Scientist: The target is a DUF3168 domain-containing protein, with this sequence: MFEIKDNYLAAGDALTQLLEPLVMSQKLKKVYQANELSEVDERSQITPAAHVLYMGDMLADTAQGGNTSQIKQTWLVVLACRLSIHEGQAGELLVSLLNAIVGKFIAVDGQMLGPFVRVNSPIKPRFTKSHGYYPVAVSVQLRFKTS

The starting binder is a nanobody, numbered sequentially along its chain: DVQLVESGGGLVQAGGSLRVSCAASGRTSSIGAIGWFRQAPGKEREFVAAIFWITGNTYYADSVKGRFTISRDSAKNTVYLQMNSLKPEDTAVYYCAAGNRRSIGLFTDPENYNYWGQGTQVTVSS

In silico complex, binder last:
């Protein structure tokens, strides 16, 4: 189980890097991380894109005198597409995105992080005049030890 | 913030070899990728090679494939570019650049790199 040291949000970097093959194959133009979807500048983003967002955590277990917590973090990965250009691609891009992250783990700073498990998204798809946003949600179990 | 310092540039004869280094310091935990770019006089900066920090995946421009090797010393925050079979057209200032691990874009695009070194001159004589 991955132990958080200096970055409580390291799983965001892990998800971003798991999406690297989709950028290299040009299925995605860019992967971003944001604190919330409202931080996305719809006009300046390069699409198709994935946005990686932290959605909080839950305590799963507390051990070793209460200073070691097993936590479950929830993350969103939101596909962003321009409706006029990418309308027919969103379904295939969602499959590619899910295949890249669900059940996957990756080495981060010498530790294996994962697996990412699919969970119900706490938000629904959104459509503006120009863009569609398609959230998928994953969870990951981590360990955190306070000093 | 990340600081990058290139070293190892110099004069070398055609057919020769040279290794350039990119030493990273500062907030190196934020690095997602290191790329090498080069710029010859009167030309635009062009992509040479990249290494992704977490995955270790490497990528090369077609003009250097098979001759150049990018690598990382995991114990140091240093990236190397080994340049073999050098040609006069490889003459340029070589820049290393770092992209933040919070995003990934096309590795050949300089705009996907947030921090840049000052460059090291490589000159290949015929």
């Amino acid at each position: 189980m991955f132990e958080i040291k200096d970055n409580y949000l390291a799983a965001g970097d892990a998800l971003t890097q798991l999406l690297e093959p989709l950028v290299m194959s040009q299925k995605l133009k860019k992967v971003y991380q944001a604190n919330e979807l409202s931080e996305v500048d719809e006009r300046s983003q390069i699409t198709p894109a994935a946005h990686v967002l932290y959605m909080g955590d839950m305590l799963a277990d507390t051990a070793q005198g209460g200073n070691t917590s097993q936590i479950k973090q929830t993350w969103l990965v939101v596909l962003a597409c321009r409706l006029s250009i990418h309308e027919g691609q969103a379904g295939e891009l969602l499959v590619s995105l899910l295949n890249a992250i669900v059940g996957k783990f990756i080495a981060v700073d010498g530790q294996m992080l994962g697996p990412f498990v699919r969970v119900n998204s706490p938000i629904k798809p959104r459509f503006t005049k120009s863009h569609g946003y398609y959230p998928v949600a994953v969870s990951v179990q981590l360990r955190f030890k306070t000093s | 913030d990340v600081q990058l310092v290139e070293s190892g540039g110099g004069l070398v004869q055609a057919g020769g070899s040279l290794r350039v280094s990119c030493a990273a310091s500062g907030r190196t935990s934020s690095i997602g990728a290191i790329g090498w770019f080069r710029q010859a006089p009167g030309k635009e900066r062009e992509f040479v090679a990249a290494i992704f920090w977490i995955t270790g995946n490497t990528y090369y421009a077609d003009s250097v494939k098979g001759r150049f090797t990018i690598s990382r010393d995991s114990a140091k925050n240093t990236v190397y570019l080994q340049m073999n079979s050098l040609k006069p057209e490889d003459t340029a200032v070589y820049y290393c650049a770092a992209g933040n691990r919070r995003s990934i874009g096309l590795f050949t695009d300089p705009e996907n790199y947030n921090y840049w070194g000052q460059g090291t001159q490589v000159t290949v004589s015929s």

Colleague: All structures and outcomes here are computed predictions, untested by experiment.

Scientist: Does I104D, in the binder's CDR3, reduce its affinity for the target?

Colleague: Yes, predicted affinity falls sharply. I104 rests against the target's helix residues T16, Q17, E20 and V23, and its backbone hydrogen-bonds to the backbone of target V31. With aspartate, no reliable bound arrangement emerges. It probably sacrifices nonpolar packing while bringing a negative charge close to E20. The starting design remains the parent sequence, the best so far, on which the next step builds.

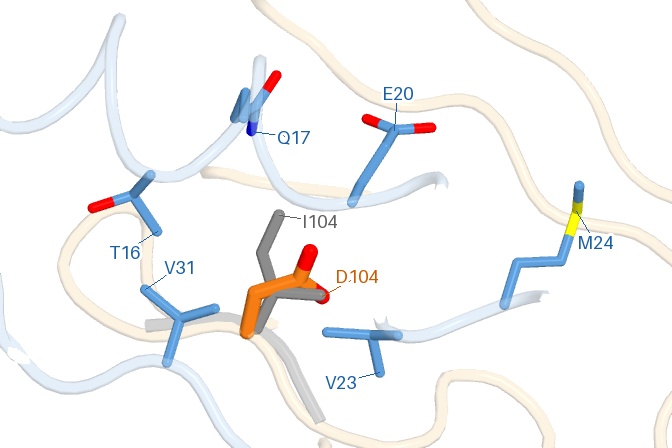
I104D beside target T16, Q17, E20 and V23, with the old side chain gray, the new one orange and target residues blue. The close-ups each come from a single predicted structure, whose polar contacts are dashed; the text counts only contacts that most of the models share.

Scientist: Tell me whether S103G, next door, affects how the binder binds.

Colleague: It doesn't appear to: predicted binding is about the same. S103 only grazes target T16, K30 and V31, and glycine still brushes T16 and V31, so the serine side chain seems to contribute little. The parent sequence keeps S103.

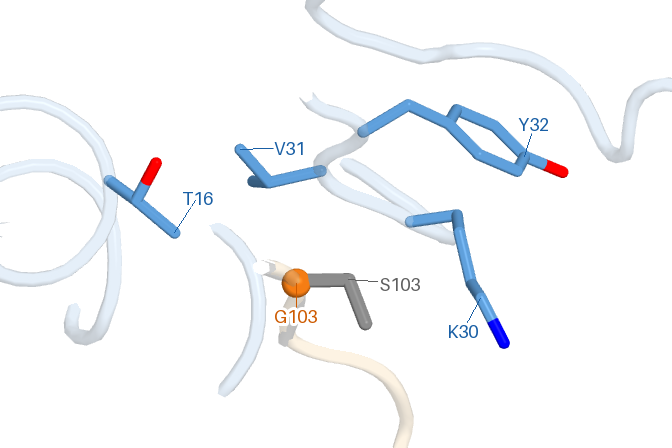
S103G beside target T16, K30, V31 and Y32.

Scientist: What is your best estimate for R101W/L106F, both in CDR3: does it strengthen, weaken or preserve binding?

Colleague: Weakens it greatly, by this prediction. Binder R101 lies against target D13 and forms a salt bridge with target D109, while binder L106 hardly reaches target V23 and K29. The variant cannot be placed with confidence. Losing the charge pair is a plausible cause, but either added ring could also interfere. Neither substitution is kept.

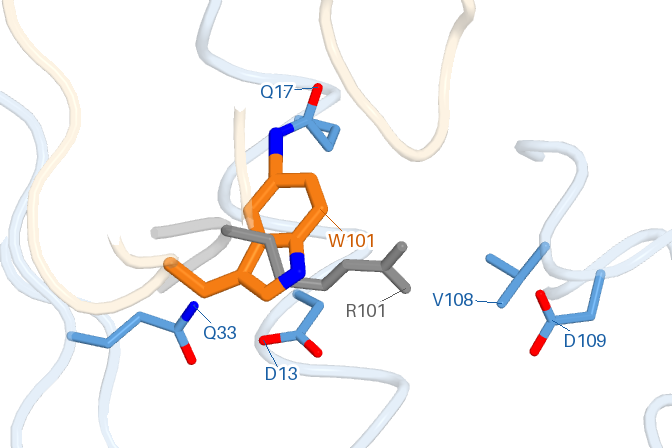
R101W beside target D13, Q17 and D109.

Scientist: Does Y59F/N112Y, spanning CDR2 and CDR3, reduce affinity?

Colleague: Yes, it is predicted to, so the pair is dropped. F59 still meets target M24, but lacks the hydroxyl through which Y59 hydrogen-bonds to target E20. N112 hydrogen-bonds to target K30, whereas Y112 finds no lasting contact. Either loss could matter, and this step cannot separate them.

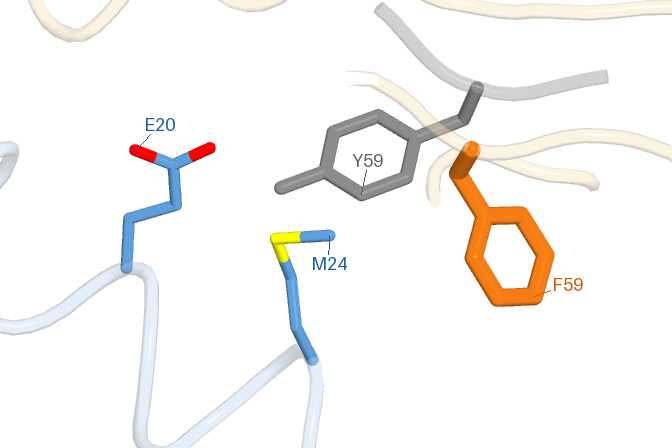
Y59F beside target E20 and M24.

Scientist: Tell me whether I104V, in CDR3, affects binding.

Colleague: It seems to: modelled binding improves. Valine keeps the packing against target T16, Q17, E20 and V23 and the backbone bond to V31, and now also nestles against V31. Like isoleucine it branches at the beta carbon, but it is a carbon smaller, which may let it sit more snugly between the target's helix and strand. I104V enters the parent sequence.

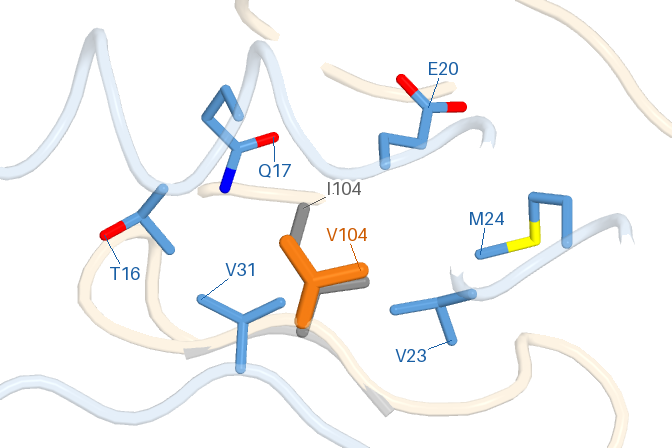
I104V among target T16, Q17, E20, V23 and V31.

Scientist: Would you estimate that V104Y strengthens, weakens or preserves binding?

Colleague: Weakens, by this computed estimate. Tyrosine retains the backbone bond to target V31 and most of the packing, but loses contact with target Q17. A long aromatic side chain probably fits this spot less well than a compact one. V104 stays.

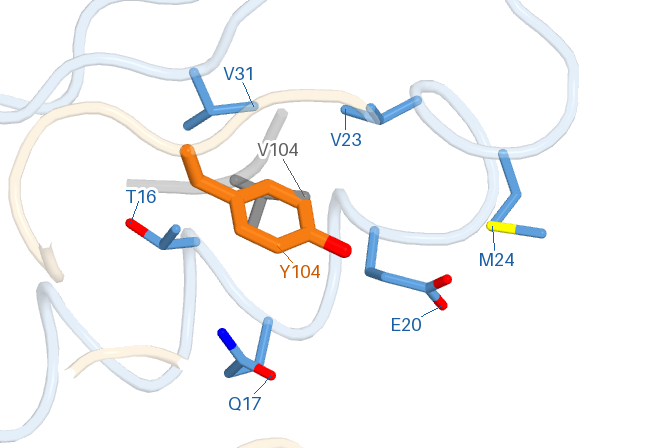
V104Y among target T16, Q17, E20, V23 and V31.

Scientist: Does R101N, in CDR3, lower the binder's affinity?

Colleague: Yes, expected affinity drops. Asparagine keeps the parent sequence's contact with target D13 and backbone hydrogen bond to target Q17, and adds packing against Q17, but the salt bridge to target D109 disappears. Binder R102 gains a salt bridge with D13, apparently without making up the difference. Arginine's reach and charge seem useful at 101, and it remains.

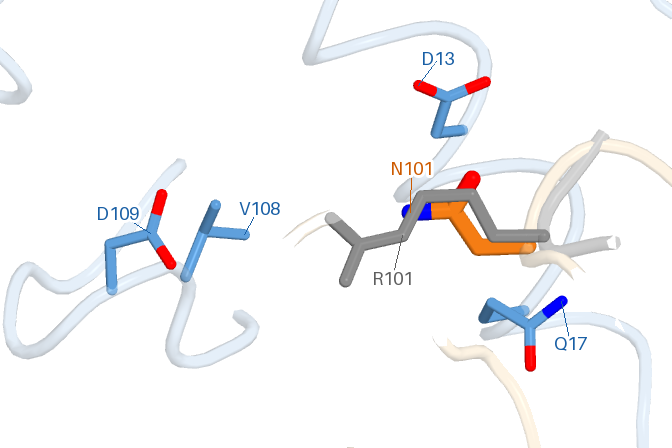
R101N beside target D13, Q17 and D109.

Scientist: Tell me whether V104L changes how the binder binds.

Colleague: It seems to: predicted binding weakens, so valine is retained. Leucine contacts target T16, E20, V23 and V31 and keeps the backbone bond, but like tyrosine it lets go of Q17. Valine and isoleucine both contact that residue, which suggests that branching close to the backbone matters as well as nonpolar character.

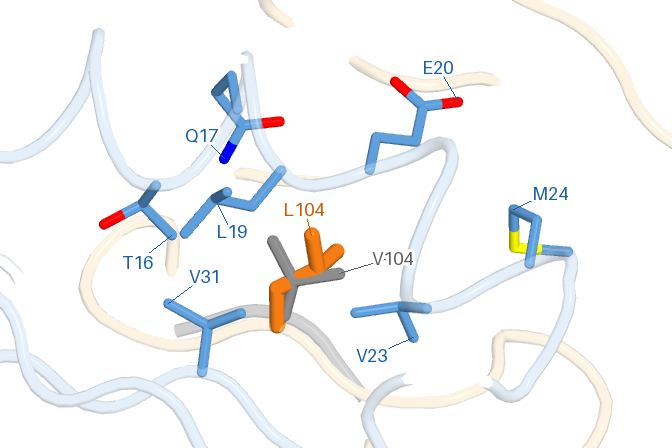
V104L among target T16, Q17, E20, V23 and V31.

Scientist: Could you estimate whether T55N, in CDR2, strengthens, weakens or preserves binding?

Colleague: Weakens, according to the prediction. T55 leans on target Q17 and E20 and hydrogen-bonds to E20. Asparagine instead bonds to and touches Q17, leaving E20 behind. Although binder L106 gains packing against target V23, the link to the charged E20 seems more valuable. T55 stays.

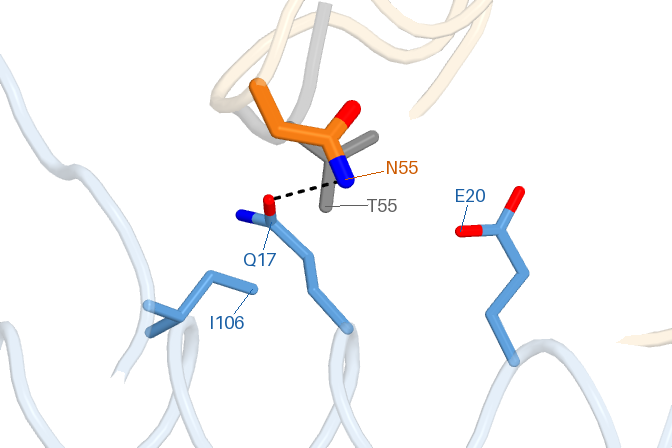
T55N near target Q17, E20 and I106, with the old binder laid onto the new pose.

Scientist: Does S103Y/G105Q, on either side of binder V104, reduce affinity?

Colleague: No, it raises predicted affinity. Serine and glycine only skim the target, whereas Y103 and Q105 both press against target K30, and Q105 hydrogen-bonds to it. Lysine offers a nonpolar stem and a polar tip, which may suit a ring and an amide. Binder F107 loses its contact with target M24, and binder N112 its bond to K30, but the trade appears favorable. Both substitutions join the parent sequence, and neither can be credited alone.

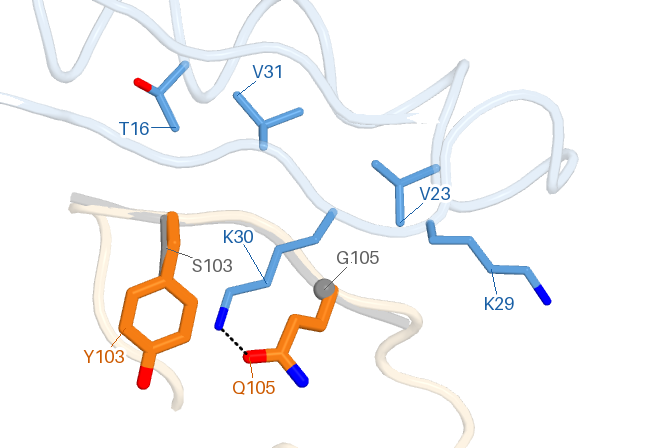
S103Y/G105Q beside target K29, K30 and V31.

Scientist: Tell me whether I54Y/T108R, in CDR2 and CDR3 respectively, affects binding.

Colleague: It seems to: modelled binding becomes far weaker. Binder I54 sits against target Q17 and I106, while binder T108 scarcely meets target M24. The variant has no dependable pose, so its contacts cannot explain the result. Tyrosine might crowd the site, or arginine might disturb CDR3. Neither is carried forward.

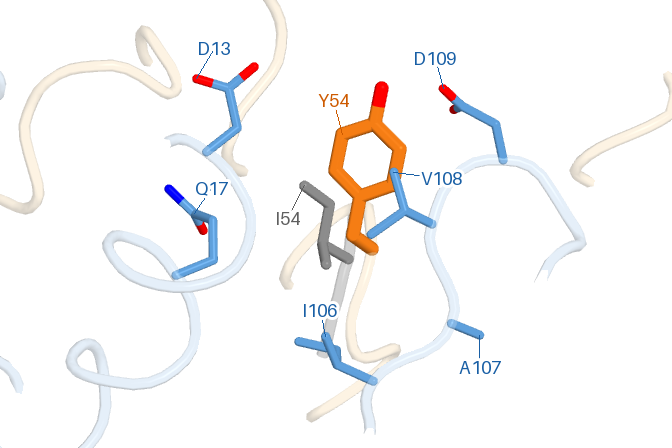
I54Y near target Q17 and I106, with the variant laid onto the earlier design's pose.

Scientist: What is your estimate for F52Y in CDR2: stronger, weaker or unchanged binding?

Colleague: Weaker, by this prediction. Both rings lie against target E20 and M24, so the contacts offer no clear reason. The added hydroxyl may be costly to bury without a partner. F52 remains.

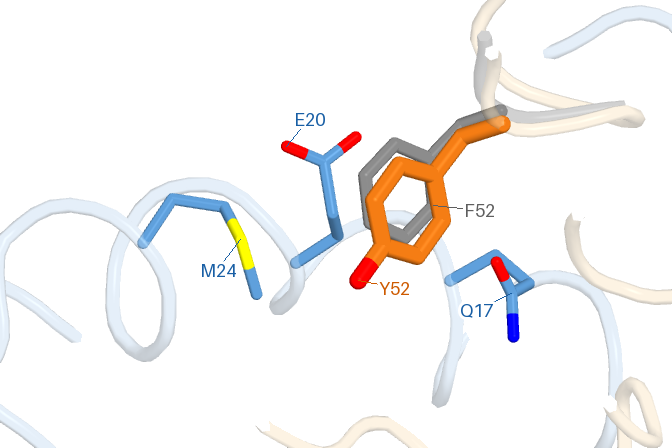
F52Y beside target Q17, E20 and M24.

Scientist: Does R101G reduce affinity for the target?

Colleague: Yes, computed affinity falls. Glycine only brushes target D13, T16 and Q33, giving up arginine's packing, backbone bond to Q17 and salt bridge with D109. Elsewhere, binder G32 and I54 gain backbone bonds to target Q17, and I54 reaches target D13, but binder Y59 and V104 lose packing against target E20 and Q17, respectively. This again suggests that the long, positive side chain helps seat the binder. R101 is kept.

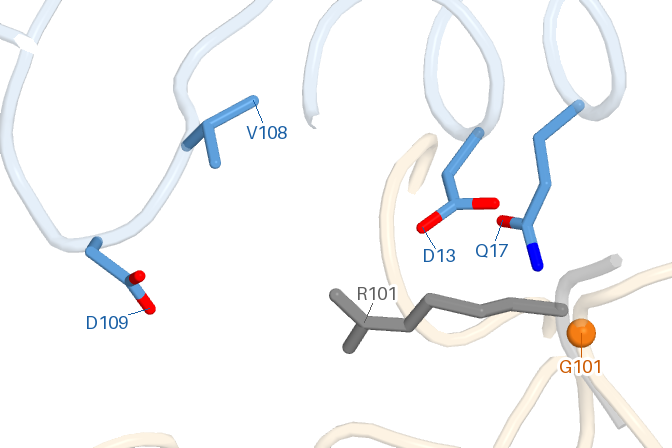
R101G beside target D13, Q17 and D109.

Scientist: Tell me whether F52I makes a difference to binding.

Colleague: It seems to: predicted binding weakens severely. Isoleucine contacts target Q17 instead of E20 and M24, and its neighbors shift too. Binder T55 stops packing against E20, and binder N57 loses its hydrogen bond there. Binder I54 trades target I106 for D13, while T55 picks up I106 and binder R101 forms a salt bridge with D13. The flat phenyl ring may help hold CDR2 around E20, and it stays.

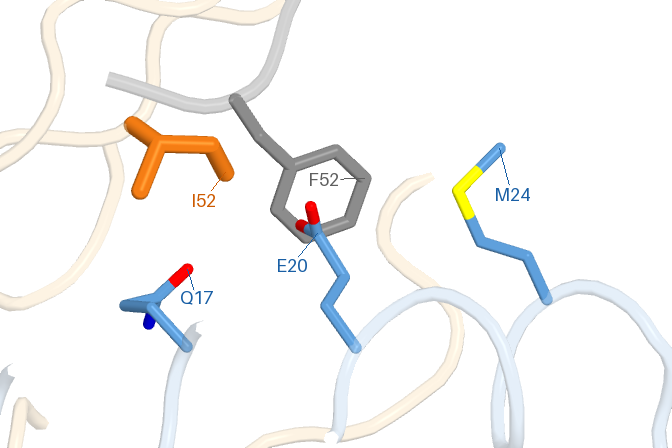
F52I beside target Q17, E20 and M24.

Scientist: Could you estimate whether I54L, in CDR2, strengthens, weakens or preserves binding?

Colleague: Strengthens, by this computed estimate. Leucine touches target Q17 and I106 just as isoleucine does, and binder T55 loses its packing against Q17, so the contacts don't account for the gain. Moving the branch outward may simply fit this surface better. I54L is carried forward.

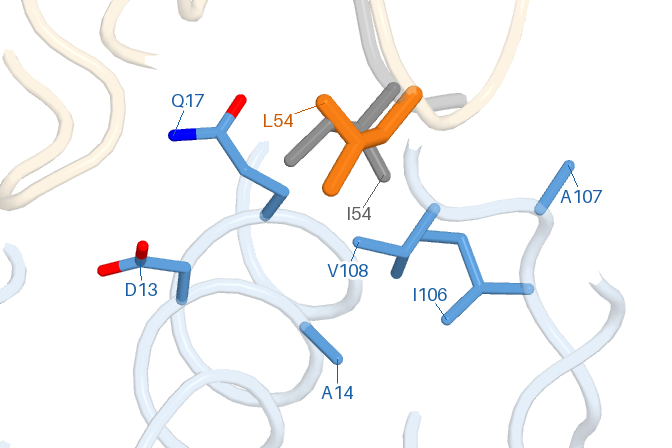
I54L beside target Q17 and I106.

Scientist: Which design is best overall?

Colleague: The one carrying I54L/S103Y/I104V/G105Q. It is predicted to bind far better than the start, with a confidently modelled interface: DVQLVESGGGLVQAGGSLRVSCAASGRTSSIGAIGWFRQAPGKEREFVAAIFWLTGNTYYADSVKGRFTISRDSAKNTVYLQMNSLKPEDTAVYYCAAGNRRYVQLFTDPENYNYWGQGTQVTVSS

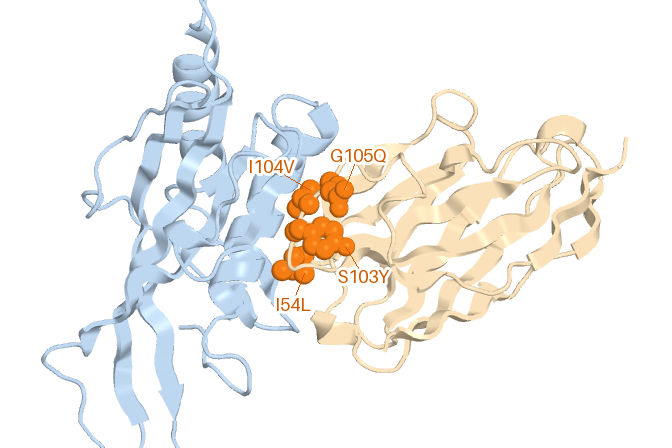
The final complex, with the target pale blue, the binder pale orange and side chains that differ from the start as orange spheres.

Scientist: So what does this target want from a binder?

Colleague: In CDR2, the predictions favor hydrogen-bond donors around target E20, supplied by binder T55, N57 and Y59. They prefer phenylalanine at binder position 52, against target E20 and M24, and leucine at 54, against target Q17 and I106.

In CDR3, they favor arginine at 101 to reach target D109, and a small, beta-branched valine at 104 between helix and strand. Binder R102 and V104 hydrogen-bond to that strand at target Q33 and V31, while binder Y103 and Q105, favored as a pair, rest against target K30.

They argue against negative charge or extra bulk at binder position 104, short neutral residues at 101, removing or hydroxylating the ring at 52, and giving up hydrogen bonds to target E20. Shape appears to matter locally: leucine improves predicted binding at 54 yet weakens it at 104.